Substitutions in an antibody Fv against a DUF3617 family protein

The target is a DUF3617 family protein from Sphingomonadales, possibly a single domain of it.

Target sequence: MLTALLILAASATGPSADPLAQARAGKVQCVMPNEATKTCMGLTSYKINADGSFETTTTLLIAPQPLITMTVKSPGTVKDGALCGPVNKADFEAALIEMDGKPANDAVVSAVRGQMAGALAPMDGKMGCGTEAPDGTVTVTLDGVAHPEMTQKTKWVNPGDGYKVGQ

Starting Fv, with heavy (H:) and light (L:) chains each numbered sequentially: VH: EVQLVESGGGLVRPGRSLRLSCTVSGFTLRFYDISWVRQAPGKGLEWISFIRIFLLIITKEYAASVKGRFTISRDDSKNIAYLQMNSLKTEDTAVYYCTRSDILLRIVGNGDGMDVWGQGTTVTVSS VL: DIQMTQSPSSLSASVGDRVTITCRTSQDVSKGLAWYQQKPGKAPKLLIFDATKLHTGVPSRFSGSGSGTVFTLTISSLQPEDFAAYYCQQNKYGRHTFGQGTRLEIK

In silico complex, binder last:
């Protein structure tokens, strides 16, 4: 069984690459954007620490109707022009599960966490790294091994640009 | 109208390969499992594989009888799923169905089952 | 893999009869059990999901019951169009195995 995990990682752009440049500019990263509706399958914000490490807060679309989302916090570091962080099942088990903008009930939380735990099991403890191409495509490695099936299109947007998690 | 249509079946010799396609319409593939189920002549249903995308995580499972020989994939932007069948054996002779399940709606208690099936495509493996 | 055993494997009945088909699982699958009908030369149709819930468009003479390891499909008053093969399937765990099937024939 091949289980793909998308760890949202930010970019290196062009020949002069600070992969956190867009995050330092206050932008957030829209994963799999739909421009017609200004929606994202995932939306990542960054908190950058003084030592150059960072924390991501990622909100992921679970279901569009009712709207169910999962918000995960994960640590990250810059490595060789890539944004890297461990895949920790515990971060997803601690994630906030919402339904229509409110905390989800225990049954929904349990169902979402159960599905996530099963999907993450083969990757737990591996180091995920994302490298962004200039077109916003992010490629992924796990423990240095390429996973082309995890490639995602992304777009950096300002918080005021109206992009939100949805279908 | 929700539809799945299989294609790519045919007659092949043992040891050869075939690729089956499942083209979907009338629904958003992203929020469904796609499964392959086969039925040998005169036999019951045998589950073969599913592919799920959940939170951008791809999960695949295979029946023991086909693991290592068959590969399931999907391209949601093209509304298509595939079953690559390598090293075919005579016991792989069957009608192959693709079907969908709304696994995401299980989360909210809306049910889980293979609610729409294709018409099937026949694979015959013989010398 | 979860073993799925249906009983009986075949059954003869008359129009108007009440028919019961049983599915036993080797592990507790909670309510992760579905029932399907298949007529010769046709794709299967979903009848029951989550052990007990009737799929849209399925006549109310069909019902499902059970949880855990023992499940039952009941047809309360058999109609001519109900003569078919019936399959249970678990979908709680990994490999979504089917039962071996029950053939329901006209007496």
């Amino acid at each position: 069984m091949l289980t793909a995990l998308l760890i949202l990682a930010a970019s290196a752009t062009g020949p002069s690459a600070d992969p956190l440049a867009q995050a330092r500019a206050g932008k957030v990263q829209c994963v799999m954007p739909n421009e017609a509706t200004k929606t994202c399958m995932g939306l990542t914000s960054y908190k950058i620490n003084a030592d150059g490490s960072f924390e991501t807060t990622t909100t992921l679309l679970i279901a569009p109707q009712p709207l169910i989302t999962m918000t995960v916090k994960s640590p990250g570091t810059v490595k060789d022009g890539a944004l890297c962080g461990p895949v920790n099942k515990a971060d997803f088990e601690a994630a906030l599960i919402e339904m229509d903008g409110k905390p989800a009930n225990d049954a929904v939380v349990s169902a979402v966490r159960g599905q996530m735990a099963g999907a993450l099991a083969p990757m737990d403890g591996k180091m995920g790294c994302g490298t962004e191409a200039p077109d916003g495509t992010v490629t992924v490695t796990l423990d240095g091994v390429a996973h082309p099936e995890m490639t995602q299109k992304t777009k950096w947007v300002n918080p005021g640009d109206g992009y939100k998690v949805g279908q | 109208e929700v539809q799945l249509v299989e294609s790519g079946g045919g007659l092949v010799r043992p040891g050869r390969s075939l690729r089956l396609s499942c083209t979907v319409s009338g629904f958003t593939l992203r929020f469904y499992d796609i499964s392959w189920v086969r039925q040998a002549p005169g036999k019951g249903l045998e589950w073969i594989s599913f592919i799920r995308i959940f939170l951008l995580i791809i999960t695949k499972e295979y029946a023991a009888s086909v693991k290592g020989r068959f590969t399931i994939s999907r391209d949601d932007s093209k509304n298509i799923a595939y079953l690559q069948m390598n090293s075919l054996k005579t016991e792989d002779t069957a009608v192959y169905y693709c079907t969908r399940s709304d696994i995401l709606l299980r989360i909210v208690g809306n049910g889980d089952g293979m609610d729409v099936w294709g018409q099937g495509t026949t694979v015959t493996v013989s010398s | 893999d979860i073993q799925m055993t249906q009983s009986p494997s075949s059954l003869s009945a008359s129009v108007g009869d009440r028919v019961t088909i049983t599915c036993r699982t080797s592990q507790d699958v909670s309510k992760g059990l579905a029932w399907y009908q298949q007529k010769p030369g046709k794709a299967p149709k979903l009848l029951i999901f989550d052990a007990t819930k009737l799929h849209t468009g399925v006549p109310s003479r069909f019902s499902g019951s059970g949880s855990g390891t023992v499940f039952t499909l009941t047809i309360s008053s058999l109609q001519p169009e109900d003569f078919a093969a019936y399959y249970c399937q678990q979908n709680k765990y990994g490999r979504h195995t089917f039962g071996q099937g029950t053939r329901l024939e006209i007496k």

No binder here has been made or assayed, and all structures and binding effects are predictions.

Step 1. Once H: isoleucine 57 is changed to threonine, the predicted interaction with the target is undermined. In the baseline, initially the starting design, H:Ile57 of CDR-H2 rests against target Met116, Ala119 and Leu120, a nonpolar helical surface. The variant cannot be placed reliably on the target. Threonine is shorter and carries a hydroxyl, which probably suits this oily patch poorly.

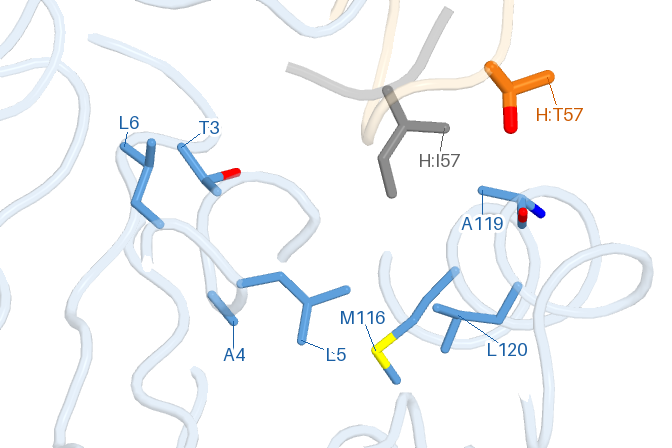
H:Ile57 to threonine near target Met116, Ala119 and Leu120, with the old side chain gray, the new one orange and target residues blue. Throughout, dashed lines are the polar contacts of just the one model drawn; the description keeps to bonds found in a majority of the models.

Step 2. Once H: leucine 56 to alanine is introduced, the Fv becomes a weaker predicted binder. H:Leu56 only grazes target Ala4, Val31, Met41 and Gln152, yet with alanine the binding position becomes uncertain. Such light contacts hardly explain the loss, though the larger side chain may help shape CDR-H2.

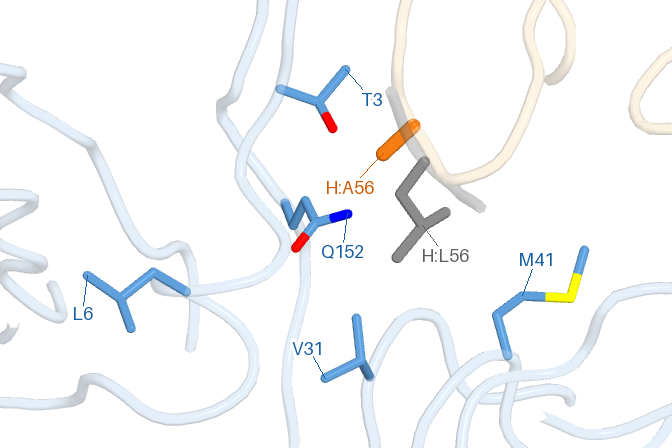
H:Leu56 to alanine, with target Val31, Met41 and Gln152.

Step 3. Next is H: arginine 30 to isoleucine, which is predicted to reduce binding. H:Arg30 in CDR-H1 lies against target Met41, and the variant has no dependable docked arrangement. Isoleucine might seem a natural partner for methionine, but this site may prefer a flexible, polar-tipped side chain to one that branches beside the backbone.

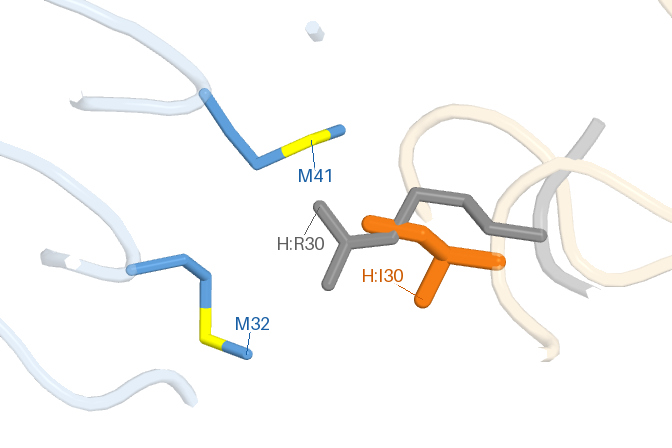
H:Arg30 to isoleucine, with target Met32 and Met41.

Step 4. Against the baseline, H: phenylalanine 31 to leucine is predicted to be worse. The CDR-H1 ring spans target Leu61, Pro64 and Gln167, whereas leucine leaves the complex poorly defined. A broad aromatic face stacks well on proline, and a smaller aliphatic group probably cannot cover the same area.

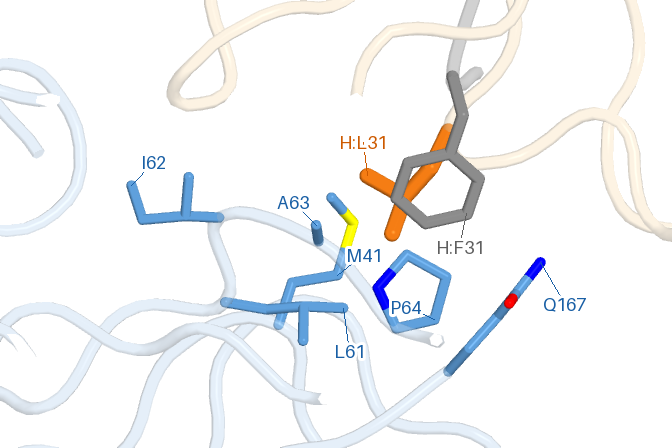
H:Phe31 to leucine, with target Leu61, Pro64 and Gln167.

Step 5. What H: threonine 28 to aspartate and H: arginine 30 to isoleucine together do to predicted binding is weaken it. In the baseline, H:Thr28 brushes target Gln167 and H:Arg30 meets target Met41. The variant again has no trustworthy placement. Since H:Ile30 is unfavorable alone, aspartate evidently fails to rescue it, but its own effect is unknown.

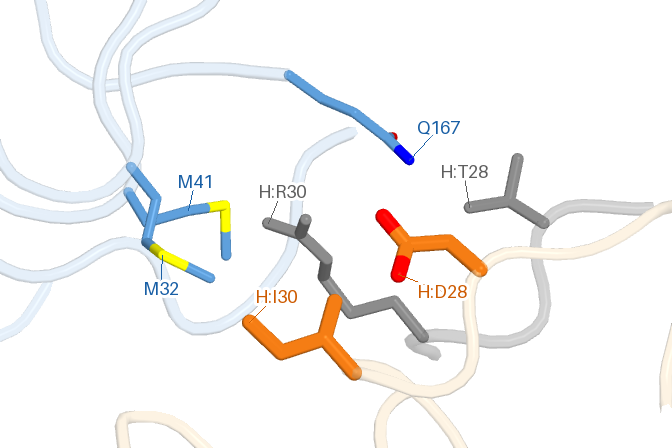
H:Thr28 to aspartate and H:Arg30 to isoleucine, with target Met32, Met41 and Gln167.

Step 6. Once H: valine 108 is changed to phenylalanine, the modelled interaction is greatly strengthened. Valine at this CDR-H3 position reaches only target Pro66. The ring keeps that contact and adds target Ile68, Met99 and Val108, apparently filling a hydrophobic hollow between the target's strands and helix. Elsewhere, H:Phe31 gains target Ala63, and H:Arg106 settles against target Gln115, taking over the hydrogen bond to it from H:Arg52. This variant becomes the baseline.

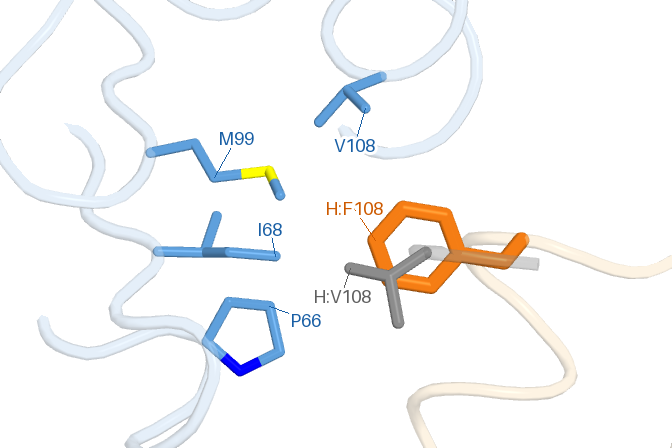
H:Val108 to phenylalanine, with target Pro66, Ile68, Met99 and Val108.

Step 7. Once H: leucine 55 to glycine is introduced, the Fv is expected to be a much tighter binder. H:Leu55 presses against target Leu60, Ile62 and Met116, while glycine only skims target Leu61, Ile62 and Met116. Further along CDR-H2, however, H:Ile57 is now seated on target Leu120 and H:Thr59 gains target Ala119. Removing bulk, or freeing the backbone, plausibly lets the loop lie better along the helix. H:Gly55 joins H:Phe108 in the baseline.

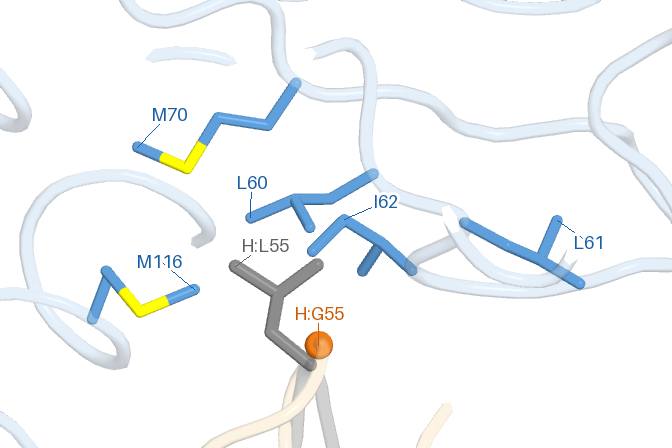
H:Leu55 to glycine, with target Leu60, Leu61, Ile62 and Met116.

Step 8. The prediction for H: arginine 106 to methionine is little change in binding. Arginine both lies along target Gln115 and hydrogen bonds to it, and methionine keeps only the packing. Meanwhile H:Ile57 picks up target Met116 and H:Thr59 loses target Ala119. Either the hydrogen bond is worth little or these shifts offset it. The baseline keeps arginine.

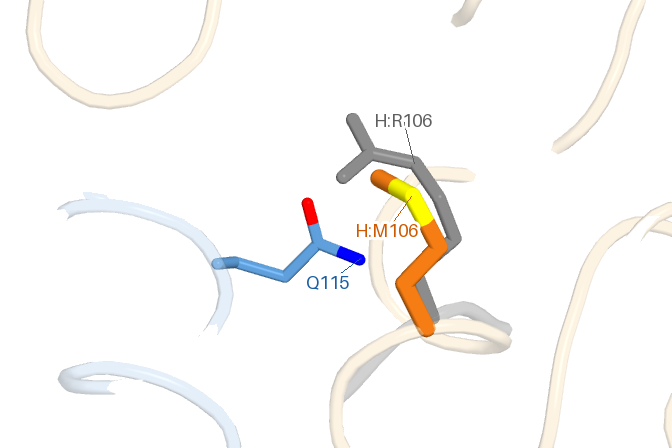
H:Arg106 to methionine, with target Gln115.

Step 9. Compared with the baseline, H: threonine 28 to proline is roughly equivalent in predicted binding. H:Thr28 now hydrogen bonds to target Gln167, the last residue of the target sequence, and proline retains only a glancing contact. H:Ile57 gains target Met116 and H:Ile58 gains target Met1. A bond to a presumably mobile chain end may be cheap to lose. Threonine stays.

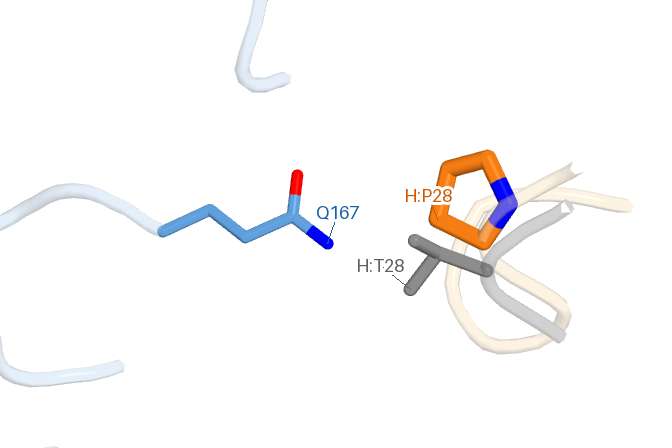
H:Thr28 to proline, with target Gln167.

Step 10. The joint effect of H: glycine 55 to methionine and H: phenylalanine 108 to isoleucine is to weaken predicted binding sharply. H:Met55 restores the contacts leucine once made with target Leu60, Ile62 and Met116, while H:Ile108 holds none of the ring's partners steadily. H:Phe31 also loses target Ala63, H:Phe54 loses target Val112 and H:Ile57 loses target Leu120. Renewed crowding in CDR-H2 and an underfilled hollow could both contribute, and their shares cannot be separated. Neither substitution is kept.

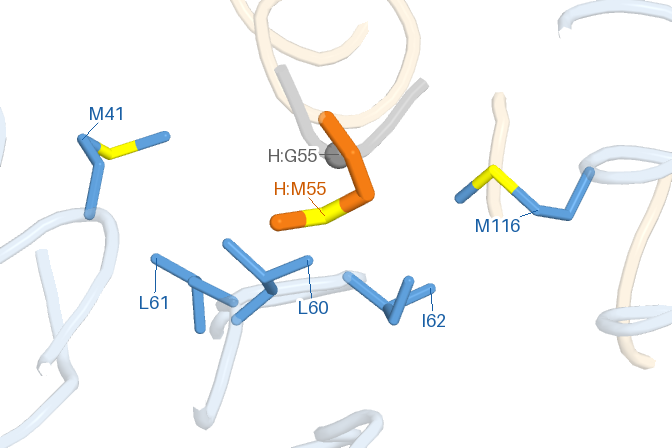
H:Gly55 to methionine, with target Leu60, Leu61, Ile62 and Met116.

Step 11. Once H: isoleucine 57 to leucine and H: leucine 104 to tyrosine are made, the computed interaction is undermined. H:Leu57 adds target Thr3 and Met116 to the existing Ala119 and Leu120 contacts. In CDR-H3, H:Leu104 meets only target Pro66, whereas tyrosine also covers target Ala63, Gln65 and Ile68 and hydrogen bonds to the backbone of Gln65 and Pro66. The bond from H:Thr28 to target Gln167 disappears, but step 9 tolerates that. The contacts do not explain this result, and neither substitution can be blamed alone. The baseline stands.

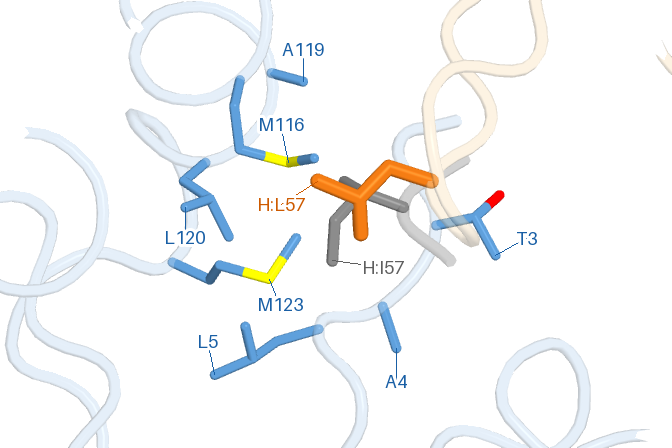
H:Ile57 to leucine, with target Thr3, Met116, Ala119 and Leu120.

Step 12. Once H: leucine 56 to valine is introduced, the Fv is predicted to be neither appreciably tighter nor weaker. Leucine sits against target Val31 and Met41 in this baseline, and valine meets target Leu2 instead. Taken with the alanine result on the starting design, this suggests that some nonpolar bulk matters more than a particular partner. Leucine is retained.

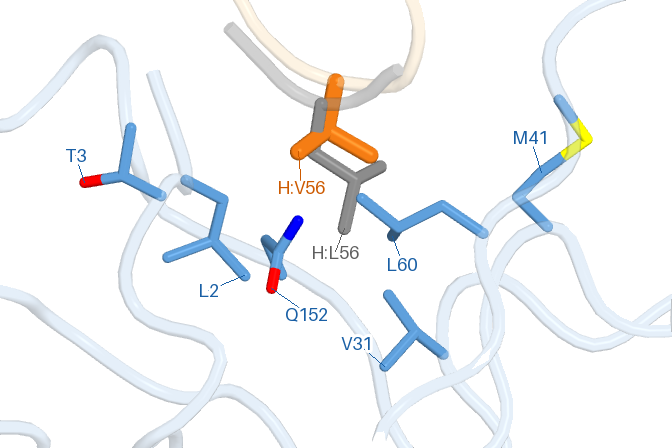
H:Leu56 to valine, with target Leu2, Val31 and Met41.

Step 13. H: arginine 30 to glutamine is predicted to do almost nothing to binding. Glutamine rests on target Met41 as arginine does, so the positive charge appears dispensable. Both have a flexible stem and a polar end, which the isoleucine of step 3 lacks. The baseline is unchanged.

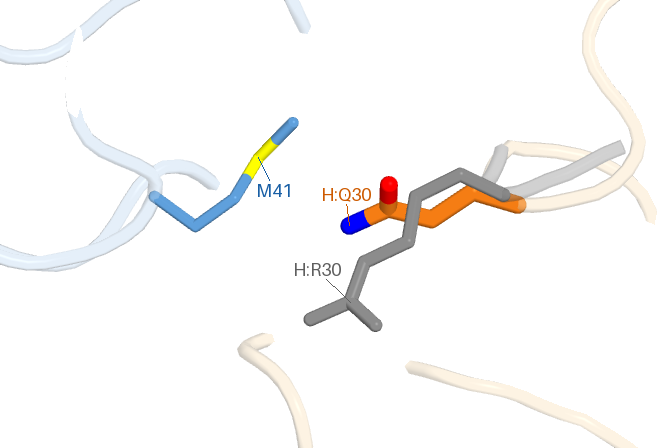
H:Arg30 to glutamine, with target Met41.

Step 14. Relative to the baseline, H: isoleucine 58 to histidine with H: phenylalanine 108 to isoleucine is predicted to be worse. H:Ile58 has only a faint contact with target Glu149, and histidine has no lasting partner. H:Ile108 just reaches target Pro66 and Met99, giving up target Ile68 and Val108. Loss of the ring is the likelier cause in light of step 6, although histidine is not tested alone. Both substitutions are dropped.

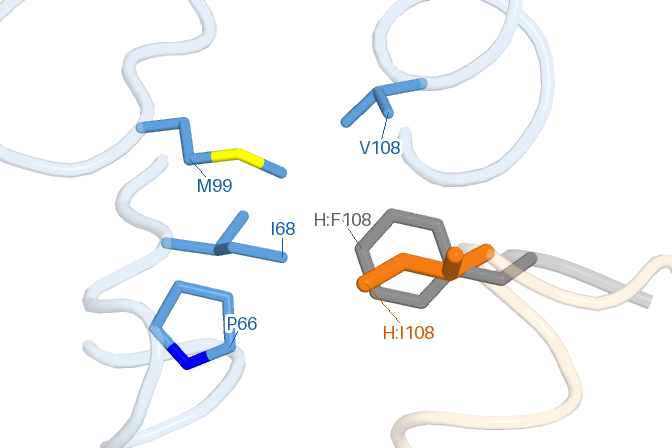
H:Phe108 to isoleucine, with target Pro66, Ile68, Met99 and Val108.

Step 15. What H: phenylalanine 54 to leucine and H: isoleucine 58 to leucine do to predicted binding is strengthen it. H:Leu54 keeps the ring's contacts with target Ile62, Gln115 and Met116 but lets go of target Val112. H:Leu58 trades a marginal contact with target Glu149 for equally light ones with target Met1 and Leu2, and H:Ile57 gains target Met116. CDR-H2 may fit the helix more comfortably, but the credit belongs to the pair. Both enter the baseline.

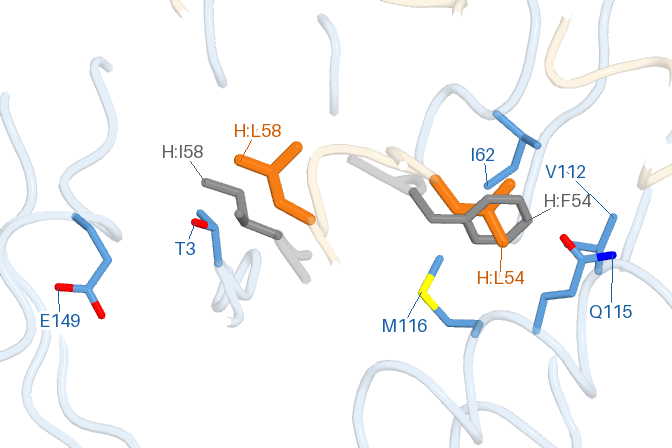
H:Phe54 to leucine and H:Ile58 to leucine, with target Ile62, Val112, Gln115, Met116 and Glu149.

This last baseline is the best design overall, carrying H:Leu54, H:Gly55, H:Leu58 and H:Phe108. Its interface is modelled with confidence, and its predicted binding is far better than that of the starting Fv.

Final sequence: VH: EVQLVESGGGLVRPGRSLRLSCTVSGFTLRFYDISWVRQAPGKGLEWISFIRILGLILTKEYAASVKGRFTISRDDSKNIAYLQMNSLKTEDTAVYYCTRSDILLRIFGNGDGMDVWGQGTTVTVSS VL: DIQMTQSPSSLSASVGDRVTITCRTSQDVSKGLAWYQQKPGKAPKLLIFDATKLHTGVPSRFSGSGSGTVFTLTISSLQPEDFAAYYCQQNKYGRHTFGQGTRLEIK

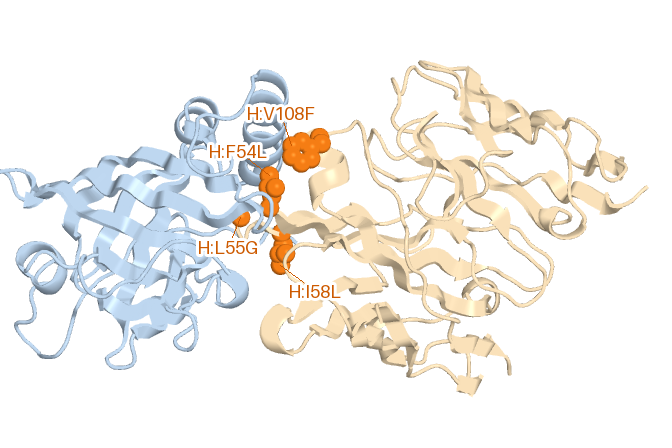
The final complex, with the target pale blue, the binder pale orange and side chains that differ from the start as orange spheres.

The predictions favor a largely hydrophobic interface carried by the heavy chain. They favor an aromatic ring at H:108, against target Pro66, Ile68, Met99 and Val108, and another at H:31, over target Leu61 to Pro64. In CDR-H2 they favor glycine at H:55 among nonpolar neighbors: H:Leu54, tested only alongside H:Leu58, on target Ile62, Gln115 and Met116; leucine or valine at H:56; and H:Ile57 on target Met116 and Leu120. H:Leu104 on target Pro66, H:Ile107 on target Val108 and Val112, and H:Thr59 on target Ala119 extend the contact surface.

The polar positions look more forgiving. H:30 accepts arginine or glutamine beside target Met41, H:106 accepts arginine or methionine along target Gln115, and H:28 accepts threonine or proline near target Gln167.

The predictions disfavor smaller aliphatic residues at H:31 and H:108, bulk at H:55, alanine at H:56, threonine at H:57 and isoleucine at H:30. They also caution against choosing a design for its extra contacts alone, since the fit of the whole loop appears to matter more.